Side-chain substitutions in a minibinder designed against glutamate racemase

Glutamate racemase is the bacterial enzyme that supplies D-glutamate for the cell wall. The target here comes from the Terrabacteria group, and the site considered spans a surface loop, the short strand that follows it and parts of the neighbouring helices and loops.

Target sequence: MKDNRKIGIIDSGVGGLTVAKEFRRLLPKENVIYLGDNKNVPYGNKKEEEIYYLTKKMIDFLIQRDVKLIAVACNTISSILDRHFLDYTIPIVSIIKPVTDYVDKKRLKSVGVMATKFTIESKTYEKLLNEKDKSLTVVSESCPTLATIIDRGDYESKEIMETINIHMDNILRKTAVKDIILGCTHYPIVLEKFKKISPNINFINPAYEQTLYVDNIIKKLGISGSETNSTFEIFTTGKTGTYLDMIDSLSMKSADRIYEIKEF

The binder is a helical miniprotein of 79 residues, with this starting sequence: MKREQSKAEELVLKKLSKLIEKLKGGGDINLIVDLYVKNRNILTEDEKEAIIRAIAFHMLFYGFTDEQTEEVVRKIYSR

Here is the predicted structure of the unmutated complex.
């Protein structure tokens, strides 16, 4: 059974293109519609009530466009999915659950998580990881400014290197972890900086695991796409130029259309 | 455009998603079947199909096996 309805991707802003890149690479026959809410970034420092409100508008926007599945690329948004949006009939897929399943399969004794303040304070990573393995030591590090600094676009800045170094020092002093989940869609953009600072750490990018998980779900539900000329559209409350710059930085194929809208 | 979810769909799916989360792949899957069957009389045929797909997704998300998920779907259709 084939189903060429679009897969929706939701992120707080431009960082979710790191997930969209994986979707386009691994699911080339799927039509994709991407939502980025740049007007309201950063999400990681907001209260849950505001995150819920903004997310509901994006979900309803996608429902009106008849998507078959919504992938929530944003870790901050994903951290509220265990208690919100449980009453939609289409799949709404967390980015957190797939990567925690992957980590569990590796049978680690410890793992680090670097994420936004909201994501870390939600305890969502700890909950999911420790439900499967109570003996796993999860060491969390809140990075309240890193996504915003990355959004400025100067990936060679002293500020990025200094910020990463501070947070790496903090997490490594707590436990000698060898595996760290990059729990924000922005962080893989500067993965090479993380590796330069801590070359012996295995940095885990949730985008790959979410994409494999979505592929498995659409196959099992019989809703896989078959489009040989699949589409990629972006809707944003931000600026087209921001998205074009990030597409170029990620070496992605261009979007077919980028729509600037005032609100979702 | 796809139709909006009805109040009945919302009510039934909330009950089912809470149960599926509580079971987390480890409980009696017949409880899921029983809950759906008990509540399906307020659903249209299109709504029934949408809820069945939602059940399958929630089960896979919360760690049920493919076999368990298929069995729930089969049991729903047989009742």
């Amino acid at each position: 059974m084939k189903d060429n309805r679009k897969i929706g991707i939701i992120d707080s802003g431009v960082g979710g293109l790191t997930v969209a890149k994986e979707f386009r690479r691994l699911l080339p026959k799927e039509n994709v519609i991407y939502l980025g809410d740049n007007k309201n970034v950063p999400y990681g420092n907001k209260k849950e009530e505001e995150i819920y409100y903004l997310t509901k508008k994006m979900i309803d926007f996608l429902i009106q466009r008849d998507v078959k599945l919504i992938a929530v690329a944003c870790n901050t948004i994903s951290s509220i999915l265990d208690r919100h949006f449980l009453d939609y009939t289409i799949p709404i897929v967390s980015i957190i659950k797939p990567v925690t399943d992957y980590v569990d399969k590796k049978r680690l004794k410890s793992v680090g998580v670097m994420a936004t303040k909201f994501t870390i304070e939600s305890k969502t990573y700890e909950k999911l990881l420790n439900e499967k393995d109570k003996s796993l030591t999860v060491v969390s590090e809140s990075c309240p400014t890193l996504a915003t600094i990355i959004d400025r676009g100067d990936y060679e800045s002293k500020e990025i290197m200094e910020t990463i170094n501070i947070h790496m020092d903090n997490i490594l002093r707590k436990t000698a972890v060898k595996d760290i989940i990059l729990g924000c869609t922005h962080y893989p953009i500067v993965l090479e900086k993380f590796k330069k600072i801590s070359p012996n750490i295995n940095f885990i990018n949730p985008a790959y695991e979410q994409t494999l998980y979505v592929d498995n779900i659409i196959k099992k539900l019989g809703i896989s796409g078959s489009e040989t000329n699949s589409t990629f559209e972006i809707f944003t409350t931000g600026k087209t130029g921001t998205y074009l710059d990030m597409i170029d930085s990620l070496s992605m194929k261009s979007a077919d259309r980028i729509y600037e809208i005032k609100e979702f | 455009m796809k139709r909006e979810q009805s109040k009945a769909e919302e009510l039934v799916l909330k009950k089912l998603s809470k149960l599926i989360e509580k079971l987390k792949g480890g409980g009696d899957i017949n409880l899921i079947v029983d809950l759906y069957v008990k509540n399906r009389n307020i659903l249209t045929e299109d709504e029934k199909e949408a809820i069945i797909r939602a059940i399958a997704f929630h089960m896979l998300f919360y760690g049920f096996t493919d076999e368990q998920t298929e069995e729930v779907v089969r049991k729903i259709y047989s009742r």

All structures and effects on binding described here are computed, and none is measured. Each step is compared with the best design so far, initially the starting design, which cannot be placed on the target with confidence.

The first step, F57V in helix 3 of the binder, is predicted to impair binding. Neither version has a reliable position on the target, so no particular contact explains the result. Valine offers less hydrophobic surface than phenylalanine and suits a helix less well, and either property could contribute. F57 stays.

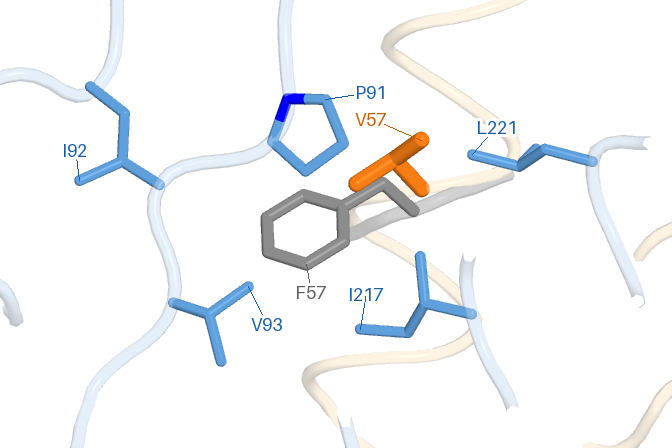
F57V with target residues P91, I92, V93, I217 and L221, showing the old side chain in gray, the new one in orange and the target's residues in blue. Throughout, dashed lines are the polar contacts of just the one model drawn; a bond that most other predictions lack is treated as absent in the text.

With V37L, in helix 2, predicted affinity is essentially unchanged. The side chain gains one carbon and remains hydrophobic, while the binder's placement remains too uncertain to assign contacts. The substitution is not carried forward.

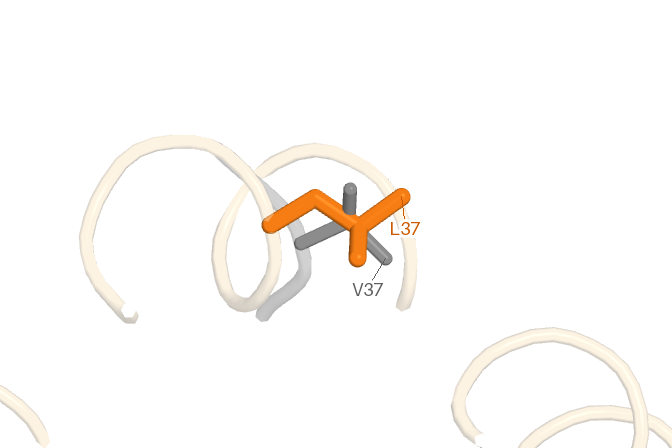
V37L, with no target residue near enough to be drawn.

R53E, in helix 3, is expected to reduce affinity. The substitution turns a positive charge into a negative one. The position may tolerate an acid poorly, but without a dependable model of either complex the cause is open, and arginine is retained.

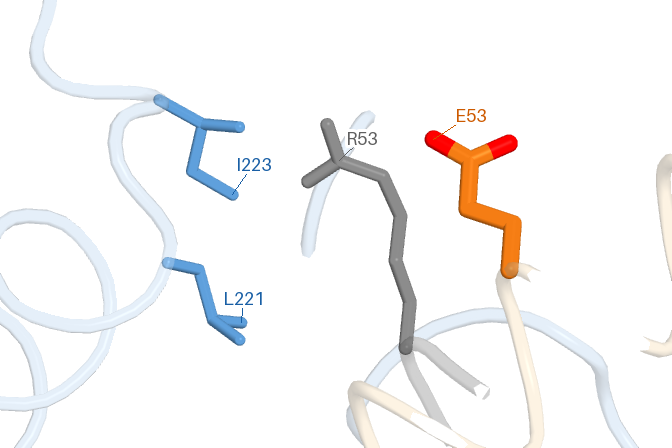
R53E with target residues L221 and I223.

Further along helix 3, F61Y is predicted to improve binding. The binder now has a well-defined position, in which Y61 rests against target K97 and Y213 and its backbone forms a hydrogen bond with K97. Tyrosine keeps the aromatic ring and adds a hydroxyl, which plausibly suits these partly polar surroundings. This variant becomes the best design so far.

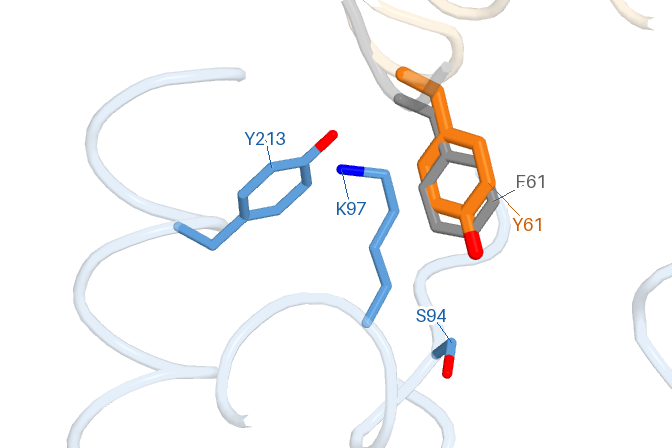
F61Y with target residues S94, K97 and Y213.

When E10R is made in helix 1, predicted affinity rises. The original glutamate lies close to target D87, bringing like charges together, whereas arginine lies against D87 and forms a salt bridge with it. The gain probably comes from exchanging repulsion for attraction, and R10 is kept.

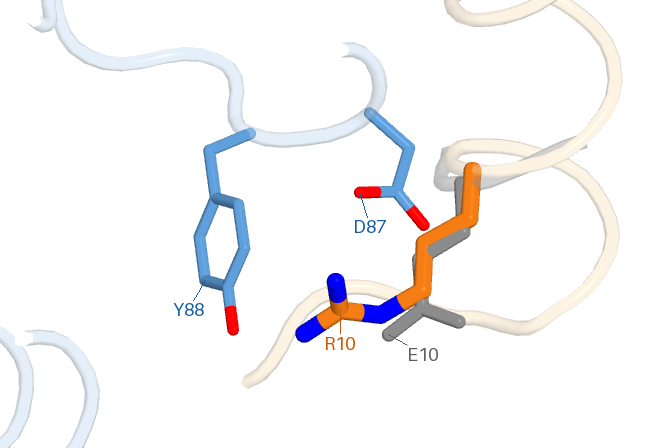
E10R with target residues D87 and Y88.

K2Y, in the binder's N-terminal loop, is expected to enhance affinity. Lysine contacts target D66, while tyrosine settles against target I63 instead. A broad ring on a hydrophobic side chain appears to be worth more here than a flexible lysine beside an acid. Y2 is carried forward.

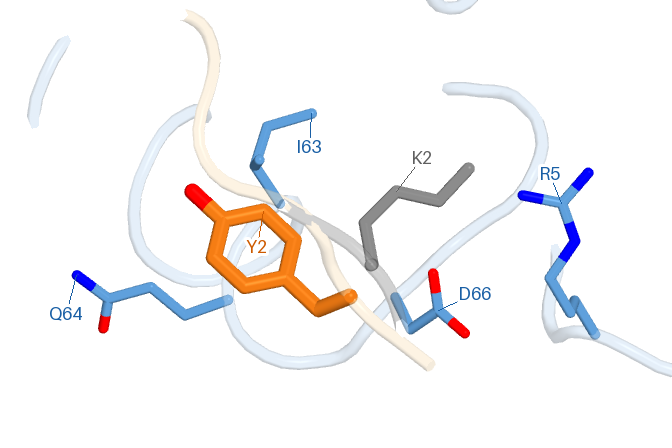
K2Y with target residues R5, I63, Q64 and D66.

The next step makes R53F in helix 3, and predicted affinity rises. Arginine only grazes target L221, but phenylalanine packs against P91, L221 and I223. This nonpolar patch would be expected to favor a hydrophobic ring over either charged residue, and it may also explain why glutamate, with less aliphatic surface than arginine, fares worst. F53 joins the best design so far.

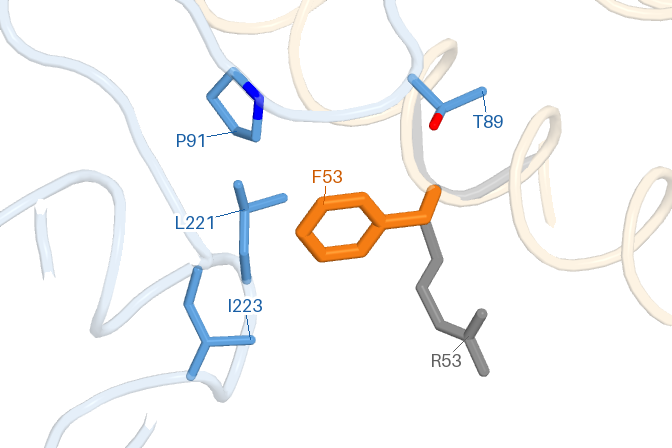
R53F with target residues T89, P91, L221 and I223.

L13A and E21M, made together in helix 1, are predicted to improve binding. L13 contacts target D87, Y88 and T89, and the smaller alanine touches only D87. E21 has no consistent partner, whereas methionine reaches target D82. Elsewhere on the helix, binder E9 gains a hydrogen bond to target T89, and binder K14 comes against target L86 and D87. The pair may let the helix sit more snugly along the target loop, although neither substitution can be credited separately. Both are kept.

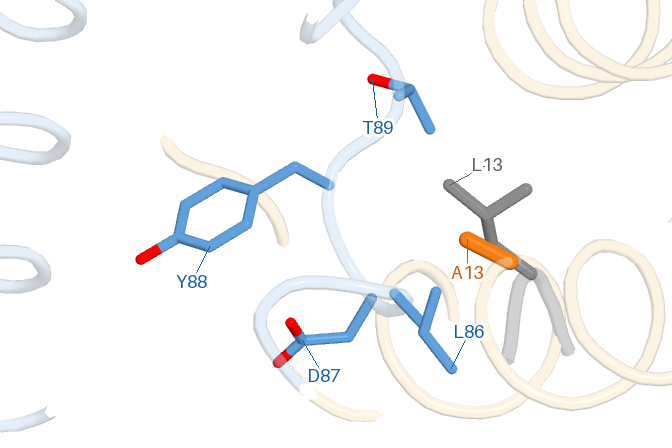
L13A with target residues L86, D87, Y88 and T89.

With E9N, also in helix 1, predicted affinity falls sharply. Glutamate both packs against target T89 and forms a hydrogen bond with it, while asparagine makes only marginal contact. The shorter, neutral side chain probably cannot reach far enough to keep the bond. A new contact between binder M21 and target L86 does not compensate, and E9 stays.

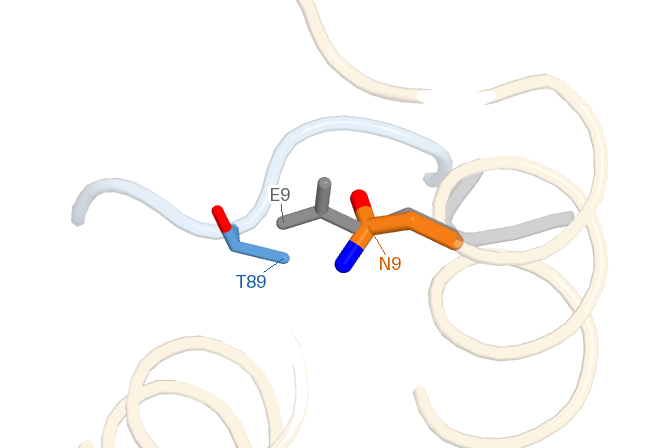
E9N with target residue T89.

D66W, in helix 4 of the binder, leaves predicted affinity about where it was. Aspartate contacts target K220 and forms a salt bridge with it; tryptophan keeps the contact without the charge pairing. Packing of the large ring against the lysine may offset the lost bridge. With no clear gain, the binder keeps D66.

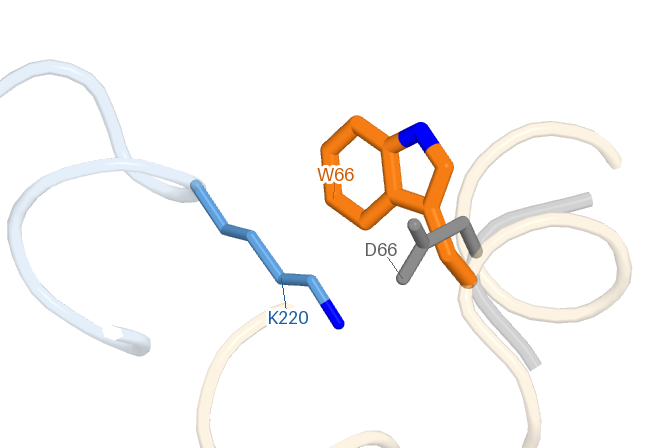
Binder substitution D66W with target residue K220.

In helix 1, K18V has little effect on predicted binding. The long lysine side chain lies against target L86, which valine scarcely reaches. That contact therefore seems to contribute little, and the best design so far is unchanged.

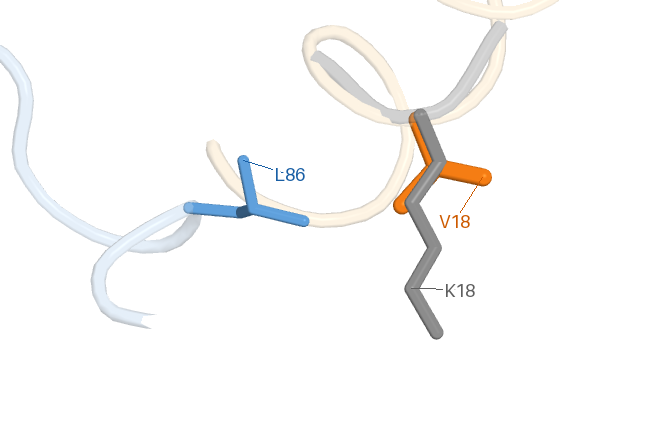
K18V with target residue L86.

Y2N, in the N-terminal loop, is expected to reduce affinity greatly. In the best design so far, tyrosine packs against target I63 and Q64; with asparagine, the binder can no longer be placed reliably. Short, polar asparagine has neither the ring of tyrosine nor the long aliphatic stretch of the earlier lysine, which suggests that reach and packing surface help anchor this end of the binder. Y2 is retained.

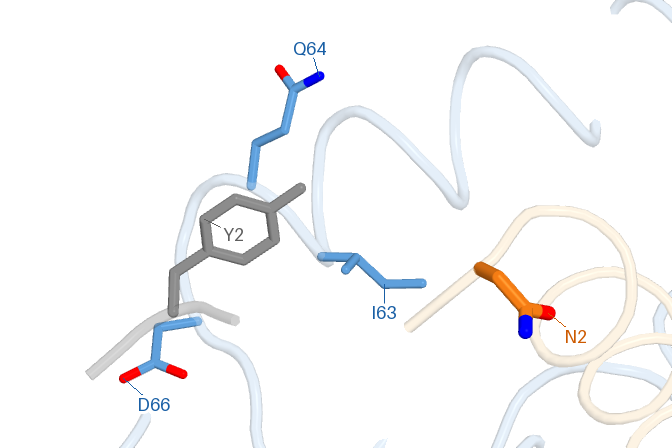
Y2N, with the variant superimposed on the earlier design's pose, beside target residues I63, Q64 and D66.

After I20V, in helix 1, predicted affinity holds steady. Neither residue makes lasting contact with the target, consistent with a conservative change outside the interface. Binder M21 picks up a contact with target L86 without evident benefit, and the substitution is set aside.

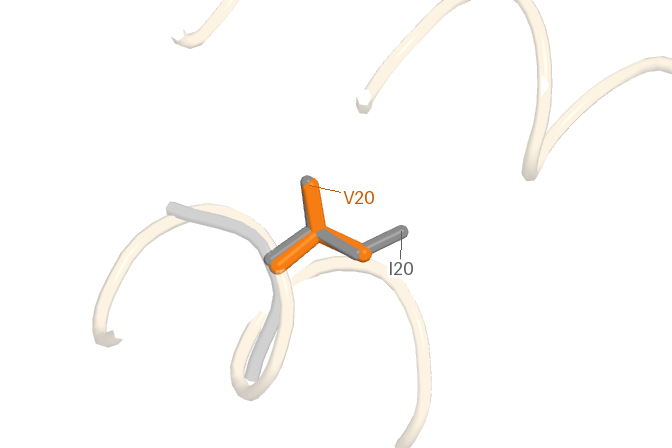
I20V, with no target residue close enough to be shown.

H58N, in helix 3, makes no appreciable difference to predicted binding. Histidine only brushes target Y88, and asparagine has no persistent partner, so there is apparently little to lose. H58 remains.

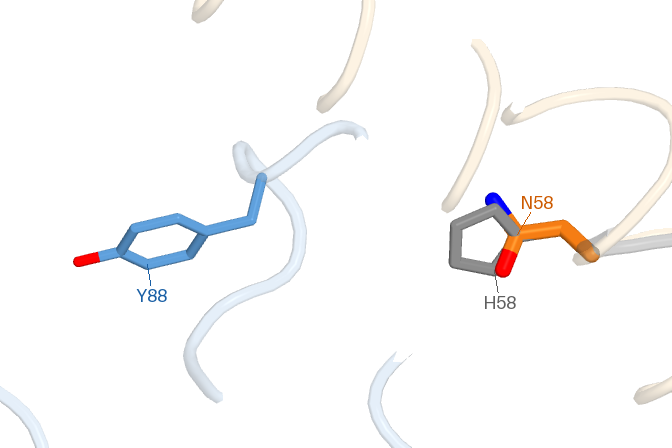
H58N with target residue Y88.

M21L, in helix 1, is expected to leave affinity much the same. Leucine contacts target D82 as methionine does. Binder Y62 gains a hydrogen bond to D82 while binder K18 loses its contact with target L86, changes that may be minor or may cancel. Methionine is kept.

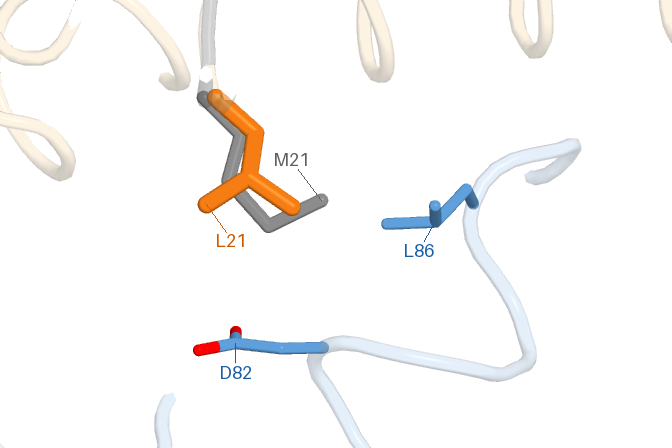
M21L with target residues D82 and L86.

The best design overall carries K2Y, E10R, L13A, E21M, R53F and F61Y. Its predicted binding is far better than that of the starting design, and its interface is modelled with confidence.

Final sequence: MYREQSKAERLVAKKLSKLIMKLKGGGDINLIVDLYVKNRNILTEDEKEAIIFAIAFHMLYYGFTDEQTEEVVRKIYSR

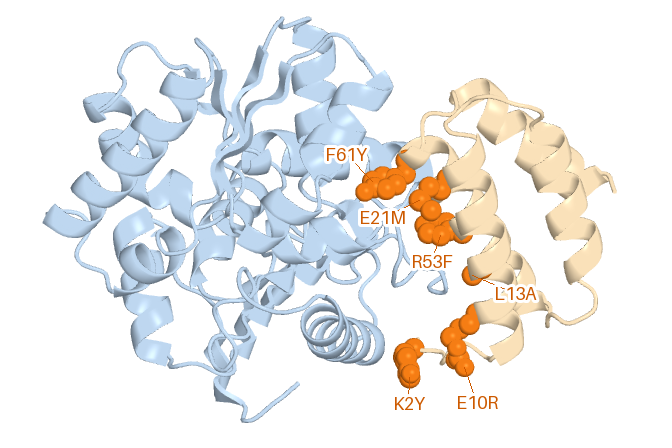
The whole final complex, with the target in pale blue, the binder in pale orange and the side chains that differ from the start as orange spheres.

Against this target, the predictions favor a binder whose helix 3 presents aromatic side chains. F53 covers target P91, L221 and I223, and F57 lies on P91, V93, I217 and L221, with binder L60 extending the surface to target I217 and K220. At position 61, tyrosine is preferred to phenylalanine: in the final model it packs against target V93, K97 and Y213, and its side chain forms a hydrogen bond to the backbone of S94.

Along the target loop from L86 to T89, the favored chemistry is more polar. Binder position 9 calls for a side chain that can hydrogen-bond to T89, as glutamate does, while binder Q5 and S17 bond to the loop's backbone. Arginine is preferred to glutamate at position 10, beside target D87, although the final model retains their contact without the salt bridge. A small residue at position 13 is favored in combination with methionine at 21, where leucine serves about equally well. At the N-terminus, position 2 does best with an aromatic ring against target I63 and Q64.

The predictions argue against short amides at binder positions 2 and 9, an acid at 10, charged residues at 53 and valine at 57. They are largely indifferent to the substitutions tried at binder positions 18, 20, 37, 58 and 66.